Designing an antibody against a Corallococcus protein

The target is a carboxypeptidase regulatory-like domain-containing protein from Corallococcus, and the sequence used may represent just one domain of it.

Target sequence: MTRPVRERVRTRLSVAIQVVGAVSGRVLTSRVGFLFPDPEQHWEPRLTSDGYHVFVGIPVGNHVVRITAPAHQPLDTAFTVPESPDDSNAVLTFALQPLPLPAIR

The binder is an antibody Fv. Residues are numbered sequentially along each chain, without a standard antibody scheme.

Starting design: VH: QVQLKESGPGLVAPSQSLSITCTVSGFSLTKYTISWIRQPPGKGLEWLGVILGIGTTNYNSAFLSRLSISKDNSKSQVFLKMNSLQTDDTAIYYCVRDTNDYSDVWGAGTTVTVSS VL: DVLMTQTPLSLPVSLGDQASISCRSSQSFNYEGVSLDVEWYLQKPGQSPQLLIYKTSNRFSGVPDRFSGSGSGTDFTLKINRVEAEDLGLYYCFQALYNPATFGGGTKLEIK

In silico complex, binder last:
């Protein structure tokens, strides 16, 4: 039952972020970017098949981020990484507005 | 069993307001977007607006001044209100469950007739 | 608004024929390799619409493989390889990227 000779290493969920288009709530998965203000903050998410960007290794506490996606306006926003992540506090949704349509030709 | 059921007034006089309730079952309103779509008699489908699971609303700009969408997550109900009805607002009104990628479950619709 | 123009408005067929329905958007966009996607819906007589195709070419669960979607830019096509009686009804294309989300005008697939 025990694993006495092997060190246990765990990767802990920080947050799972879903990014949606504001018009219809459709998920945005293609080329979604997360830009953090400190250049040493290199947190890269893994994208799940159901459209969540899963972050591990972000410290507990408050963070600001710029979220980007093609054809959409950037969103500057904030989130909190809880001490004990679960579905109620660590699964977040952010909505991006589309870029304005170009002038009609 | 995922279901959506619209309940509306049937007949409404011009210039009055429309209120339709969409009652959902089999899923949580906090996790799915609900769209409102209408279909005038013998015509195509017209998107009216949405309420996202997180509560954000977005309206067709043509209706922005007279359309309101709200919900009560605990009662599993979504509400459509439209003011200043005219005869060309006569239509079948649908509430629709949106997933992340598409609209997968439609209500049966409720017919609203705007007539004096 | 992004207008979605469907052709033809009426498509009479014999059972077993191939059917092709066109949907053209009034504007194209290609931003960083992302282009407009469409969904396709079928409304059978007396029923609510049902999803067939999403993201231009993906069949929804349970949709027969005789249905296929394609297209890019402004031009999108729904094809039915061998029309069956259950396929008759009104077909709509749909875009949900820009406000308002817009449906095409519809194509009635019907027996000759």
């Amino acid at each position: 039952m025990t694993r006495p000779v092997r060190e246990r290493v765990r990767t802990r969920l920080s947050v799972a972020i879903q990014v949606v288009g504001a018009v219809s709530g459709r998920v945005l998965t293609s080329r979604v970017g997360f830009l953090f203000p400190d250049p040493e903050q290199h947190w890269e998410p893994r994208l799940t098949s159901d459209g969540y960007h899963v972050f591990v290794g972000i410290p507990v506490g408050n963070h600001v981020v710029r979220i980007t996606a093609p054809a959409h306006q950037p969103l500057d926003t904030a989130f909190t990484v809880p001490e004990s992540p679960d579905d109620s506090n660590a699964v977040l949704t952010f909505a991006l507005q589309p870029l304005p349509l170009p002038a009609i030709r | 069993q995922v279901q959506l059921k619209e309940s509306g007034p049937g007949l409404v006089a011009p210039s009055q307001s429309l209120s339709i309730t969409c009652t959902v079952s089999g899923f949580s309103l906090t996790k799915y977007t609900i769209s409102w779509i209408r279909q005038p008699p013998g015509k195509g489908l017209e998107w009216l607006g949405v309420i996202l699971g997180i509560g954000t609303t977005n309206y067709n700009s043509a209706f922005l001044s007279r359309l309101s969408i709200s919900k009560d997550n605990s009662k599993s109900q979504v509400f459509l209100k439209m003011n200043s009805l005219q005869t060309d607002d006569t239509a079948i009104y649908y509430c629709v469950r949106d997933t992340n990628d598409y609209s997968d479950v439609w209500g049966a619709g409720t017919t609203v007739t705007v007539s004096s | 608004d992004v207008l979605m123009t469907q052709t033809p408005l009426s498509l009479p067929v014999s059972l077993g024929d191939q059917a092709s329905i066109s949907c053209r958007s009034s504007q194209s966009f290609n931003y960083e390799g992302v282009s407009l996607d469409v969904e396709w819906y079928l409304q059978k007589p007396g029923q609510s619409p049902q999803l067939l195709i999403y993201k231009t070419s993906n069949r929804f669960s349970g949709v027969p493989d005789r249905f296929s979607g394609s297209g890019s830019g402004t031009d999108f096509t729904l094809k039915i390889n061998r029309v069956e009686a259950e396929d008759l009804g009104l077909y709509y294309c749909f875009q949900a990227l820009y406000n308002p989300a817009t449906f095409g005008g519809g194509t009635k697939l019907e027996i000759k």

The site centres on a target loop running from A22 to V27, flanked by R31, the P70–H72 loop, a strand bearing T93 and the proline-rich stretch from P98 to P102. It is largely nonpolar, with positive charges at R26 and R31. All structures and binding outcomes here are computed, not measured. Each design is built on and compared with the reference, the best design so far.

1. Heavy-chain V50->Y + D98->F + D101->N, with light-chain E32->R, gives a large predicted loss. In the reference, heavy-chain V50 rests against target S24, D98 forms a salt bridge with target R26, and D101 grazes R26 and V27. Light-chain E32 forms a salt bridge and a backbone hydrogen bond with target R31. The variant has no reliable pose, so its contacts are unknown. Three negative charges vanish near two arginines and two small side chains become rings, but no single edit can be blamed.

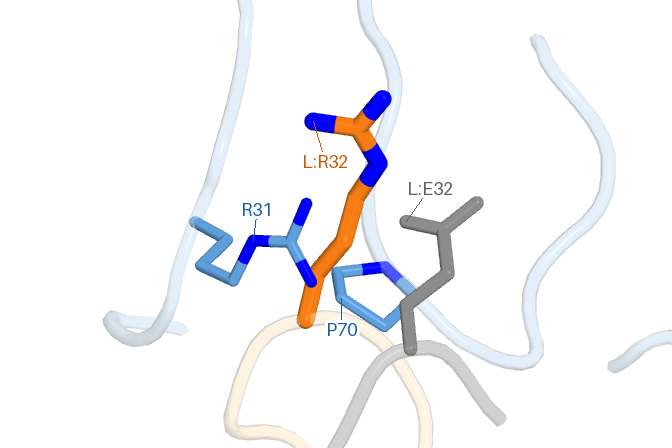
Light-chain E32->R laid onto the reference pose near target R31 and P70, with the old side chain gray, the new one orange and target residues blue. Throughout, dashed lines are the polar contacts of just the one model drawn; some don't hold up in repeat predictions, and the text doesn't count them.

2. Heavy-chain D101->T leaves predicted binding about the same. The aspartate in CDR-H3 only brushes target R26 and V27, whereas the threonine makes a backbone hydrogen bond to R26. The charge here seems dispensable, and the new bond brings no evident benefit. The reference stays.

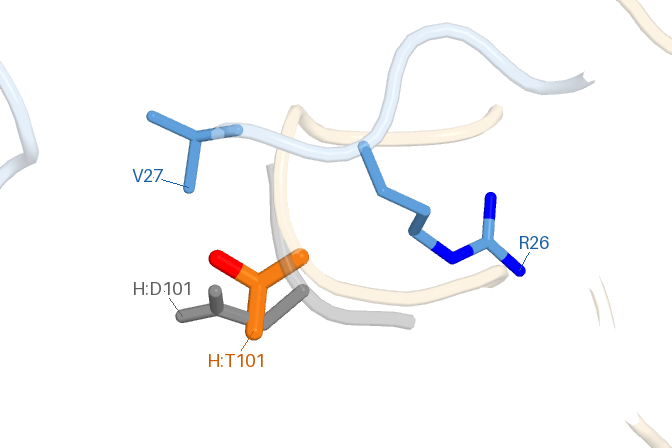
Heavy-chain D101->T beside target R26 and V27.

3. Light-chain F29->Y makes no real difference to predicted binding. The tyrosine in CDR-L1 packs against target A71, which the phenylalanine hardly reaches. Light-chain Q27 also meets target L101, and light-chain N99 meets target V23. Extra contacts need not improve a design, and the edit is dropped.

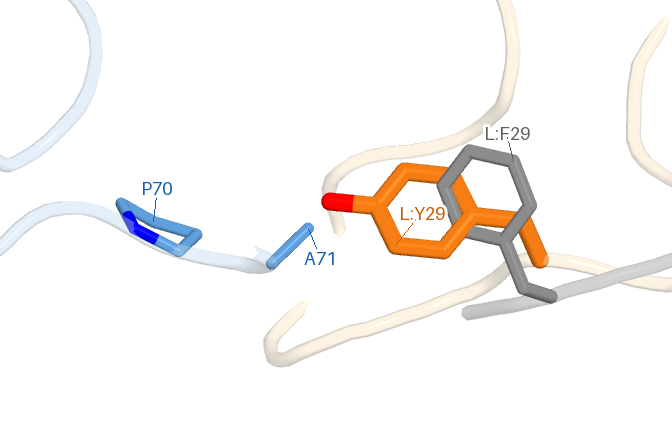
Light-chain F29->Y beside target P70 and A71.

4. Heavy-chain T56->V + N58->S is a better predicted binder. In CDR-H2, N58 lies against target V23, while the shorter serine hydrogen-bonds to the backbone of target A22. Position 56 has no lasting target contact in either form, and light-chain A96 loses its backbone hydrogen bond to target S24. The serine's bond is a plausible source of the gain, though the edits are not tested separately. Both enter the reference.

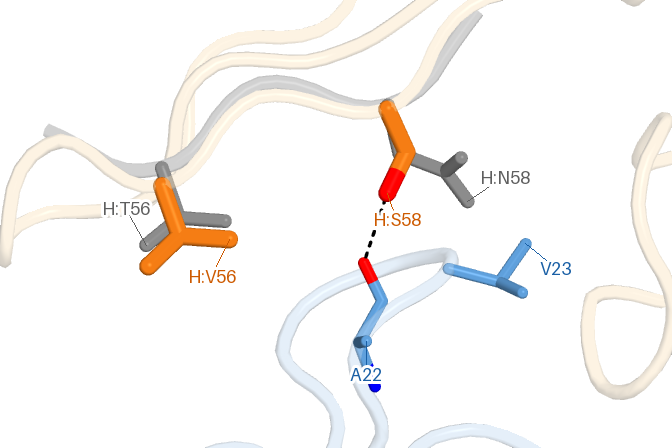
Heavy-chain N58->S and T56->V with target A22 and V23.

5. Light-chain E32->L is a far poorer predicted binder. In the current reference, this CDR-L1 glutamate makes a backbone hydrogen bond to target R31; with leucine, no dependable pose emerges. A single edit is responsible, which suggests that an acidic, polar side chain matters beside this arginine, even when no salt bridge is modelled. E32 is retained.

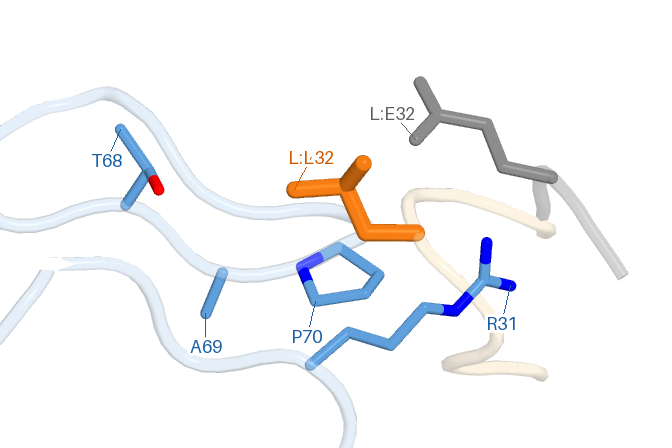
Light-chain E32->L laid onto the reference pose near target R31, A69 and P70.

6. Heavy-chain D98->V brings a predicted gain. This CDR-H3 position gives up its salt bridge with target R26 and packs against G25 instead. Heavy-chain T33 also reaches G25 as L52 leaves it, and light-chain A96 and L97 settle against target S24 and A71, respectively. Glycine has no side chain, so a compact nonpolar group can approach closely, which may be worth more than a charge that is costly to strip of water. The valine is carried forward.

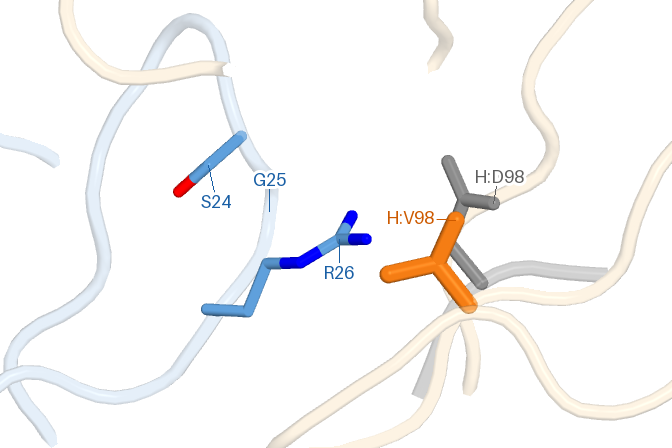
Heavy-chain D98->V beside target S24, G25 and R26.

7. Heavy-chain D101->T with light-chain Y98->F is a better predicted binder. Heavy-chain position 101 still only skims target R26, and the CDR-L3 ring stays against target L101. Heavy-chain L52 gains packing with target A22 and light-chain E32 with R31, while heavy-chain V98 loses G25. Removing a hydroxyl may suit the ring's leucine and proline surroundings. D101->T was neutral in design 2, which points toward the phenylalanine, but that was on an earlier reference. Both edits are kept.

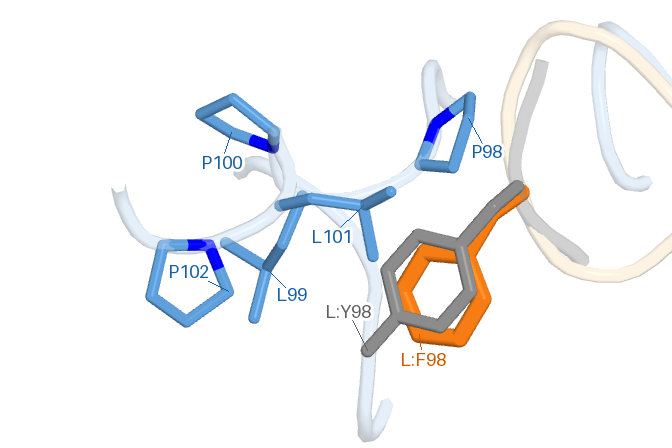
Light-chain Y98->F beside target P98 through P102.

8. With light-chain S35->E, predicted binding is essentially unchanged. Neither side chain at this CDR-L1 position holds a contact with the target, so the added charge apparently finds no partner. The reference keeps its serine.

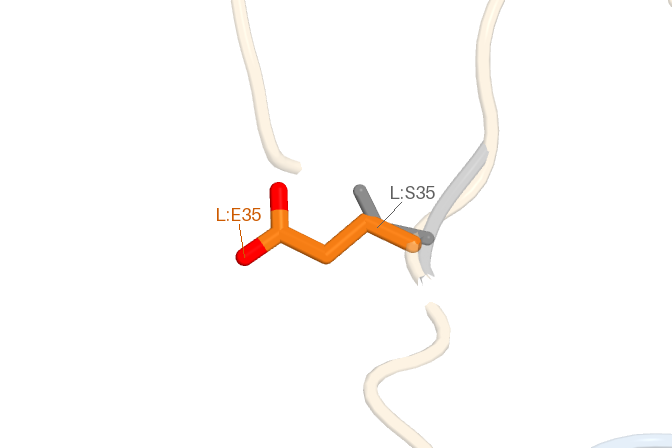
Light-chain S35->E, with no target residue near enough to be drawn.

9. Heavy-chain N100->P with light-chain N99->E gives a predicted loss. The CDR-H3 proline preserves both the packing and the backbone-to-backbone hydrogen bond with target V27. The CDR-L3 glutamate lies against target V23, as the asparagine does. Heavy-chain T101 gains a backbone hydrogen bond to target R26, while light-chain Y31 loses target L99. A charge beside valine is suspect, but this pair cannot settle the cause and is set aside.

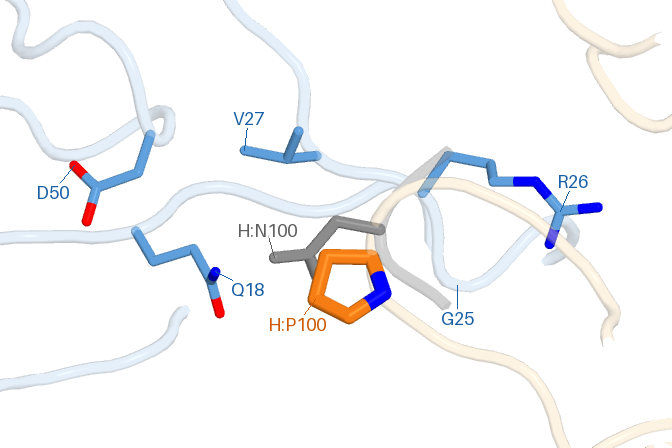
Heavy-chain N100->P near target G25, R26 and V27.

10. Heavy-chain S58->Y + Y102->N, with light-chain L97->V + N99->P, is a much poorer predicted binder. In the reference, heavy-chain S58 bonds to the target A22 backbone and touches V23, and Y102 grazes R26. Light-chain L97 and N99 contact target A71 and V23, respectively. The variant cannot be placed with confidence. Tyrosine may crowd the serine's niche and proline may distort CDR-L3, but these remain guesses. Nothing is adopted.

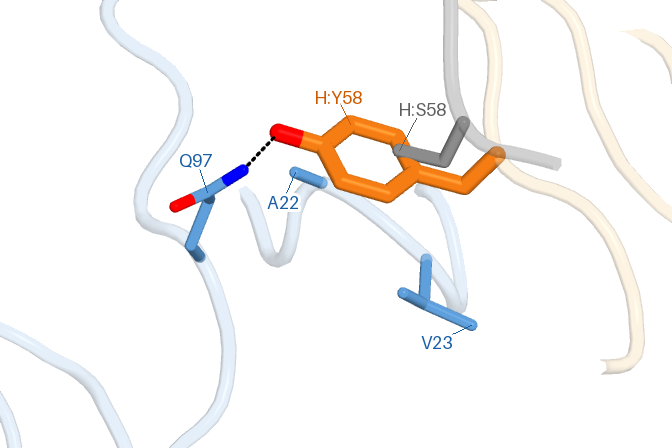
Heavy-chain S58->Y near target A22, V23 and Q97.

11. Light-chain N99->E alone is a poorer predicted binder. It again packs against target V23, and light-chain Y31 again loses target L99, although light-chain F29 picks up P70. This edit could account for the loss in design 9, probably because a carboxylate is poorly accommodated against a nonpolar side chain. N99 stays.

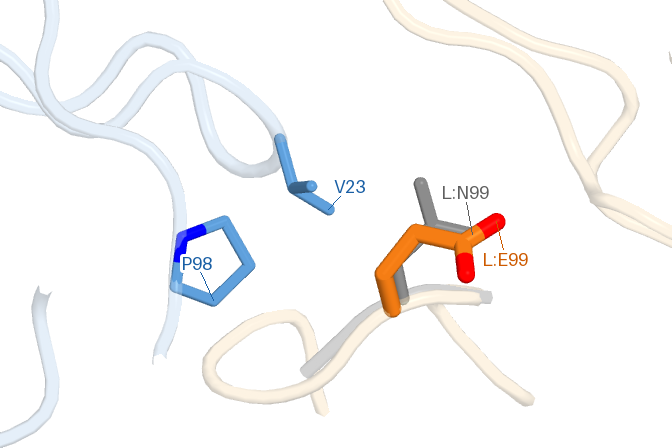
Light-chain N99->E beside target V23 and P98.

12. Heavy-chain T33->Q, with light-chain E32->Y + A96->H + A101->Q, produces a large predicted loss. In the reference, heavy-chain T33 and light-chain A96 sit against target G25 and S24, light-chain A101 just reaches V23, and E32 packs and forms a salt bridge with R31. No trustworthy pose results. Losing the glutamate might suffice, as in design 5, but three small residues also grow beside the central loop. The reference stands.

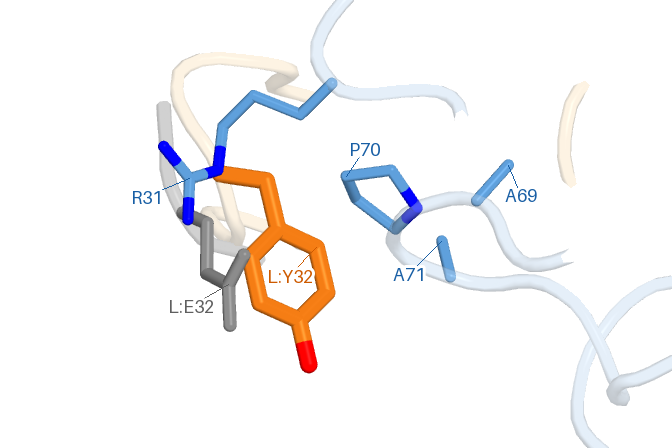
Light-chain E32->Y laid onto the reference pose near target R31, P70 and A71.

13. Heavy-chain T33->S + N100->P, with light-chain Y31->P + S35->E, yields a predicted gain. Heavy-chain P100 keeps the asparagine's packing and backbone bond with target V27, and T99 gains a backbone hydrogen bond to R26. Heavy-chain S33 gives up target G25, light-chain P31 abandons P70, A71 and L99, and E35 remains out of contact. Light-chain V34 takes over A71 from L97, and E32 loses its packing on R31. With so much lost, the contacts do not readily explain the gain. The prolines may stiffen their loops in useful shapes, but no edit can be singled out. All four join the reference.

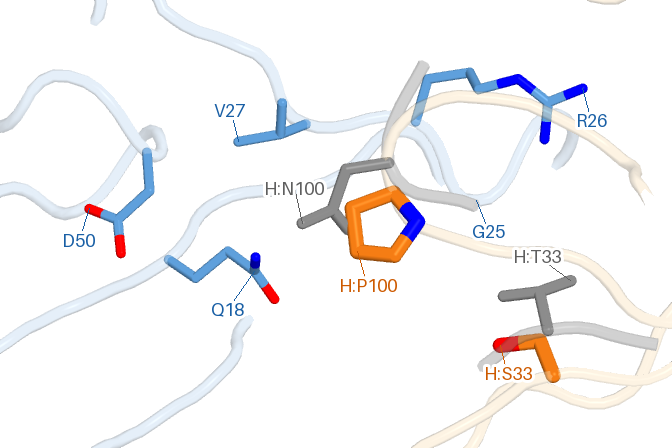
Heavy-chain N100->P and T33->S near target G25, R26 and V27.

14. Heavy-chain S103->G, with light-chain L97->K + F98->E + N99->L, is a far poorer predicted binder. In the reference, heavy-chain S103 hydrogen-bonds to target R26. Light-chain L97 lightly touches target A71, H72 and P98, F98 packs against L101, and N99 against V23. The new pose is too uncertain to read. Two charges facing mostly nonpolar surface and a deleted hydroxyl are all possible causes. The edits are discarded.

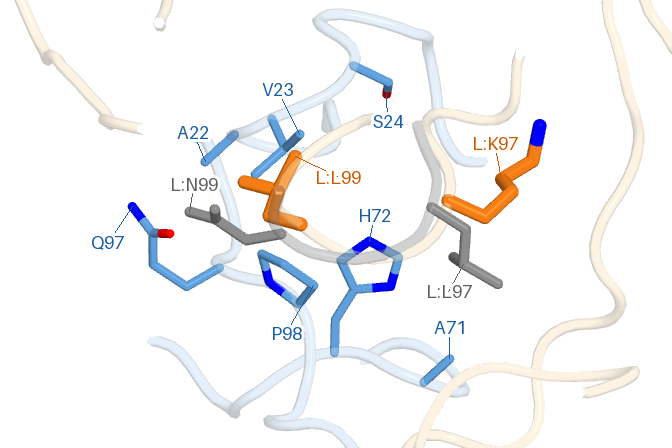
Light-chain L97->K and N99->L laid onto the reference pose near target V23, A71, H72 and P98.

15. Heavy-chain I54->L + T99->D gives a predicted loss. The CDR-H2 leucine scarcely reaches target T93, where isoleucine packs. The aspartate keeps the backbone bond to target R26, but the neighbours rearrange: heavy-chain D104 forms a salt bridge with R26, Y102 packs against it, and S103 loses its hydrogen bond. Heavy-chain V98 regains target G25, while S58 loses V23. The new salt bridge apparently fails to offset the losses, and neither edit is kept.

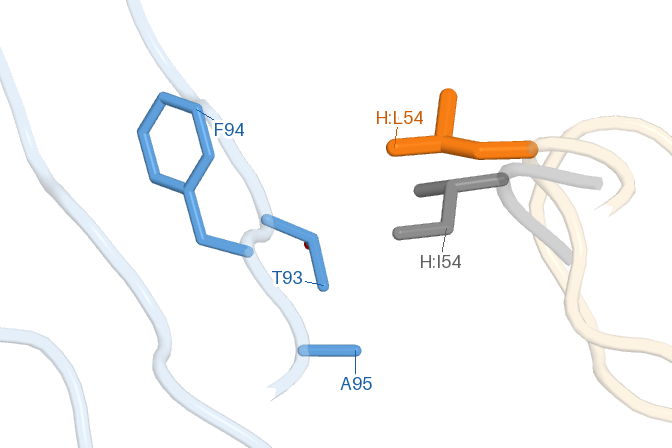
Heavy-chain I54->L beside target T93, F94 and A95.

The best overall is design 13, a far better predicted binder than the start, with a confidently modelled interface. It carries heavy-chain T33->S + T56->V + N58->S + D98->V + N100->P + D101->T and light-chain Y31->P + S35->E + Y98->F.

Final design: VH: QVQLKESGPGLVAPSQSLSITCTVSGFSLTKYSISWIRQPPGKGLEWLGVILGIGVTSYNSAFLSRLSISKDNSKSQVFLKMNSLQTDDTAIYYCVRVTPTYSDVWGAGTTVTVSS VL: DVLMTQTPLSLPVSLGDQASISCRSSQSFNPEGVELDVEWYLQKPGQSPQLLIYKTSNRFSGVPDRFSGSGSGTDFTLKINRVEAEDLGLYYCFQALFNPATFGGGTKLEIK

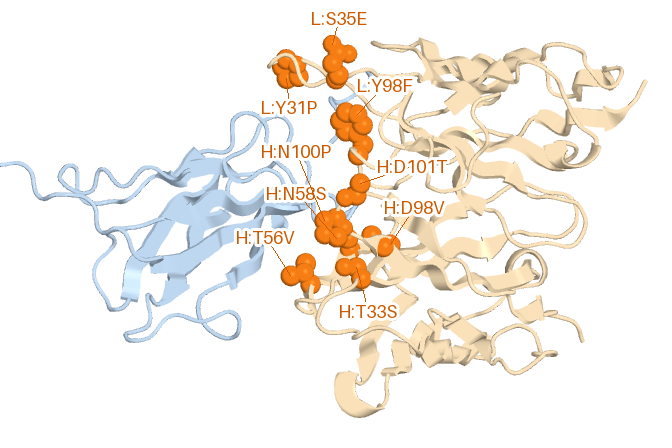
The final complex, with the target pale blue, the binder pale orange and side chains that differ from the start as orange spheres.

The predictions favor a close, mostly uncharged fit around the target's A22–V27 loop. Heavy-chain W47, V50 and L52 and light-chain A96 and N99 cover A22 to S24, while a small hydroxyl side chain at heavy-chain 58 bonds to the A22 backbone. Heavy-chain T99 and P100 make backbone bonds with R26 and V27, and valine is preferred to aspartate at heavy-chain 98. Around the edges, nonpolar side chains suit the target: heavy-chain I54 at T93, light-chain V34 at P70 and A71, V2 and F98 at L101, and F29 at P102.

Acidic residues are favored only in particular places. Light-chain E32, beside target R31, has the clearest support, since every design replacing it shows a large predicted loss. Light-chain E39 and heavy-chain S103 engage target R26, though neither is tested alone. The predictions argue against glutamate at light-chain 99 and, less certainly because the edits come in groups, against enlarging small residues around the central loop or placing charges at light-chain 97 and 98.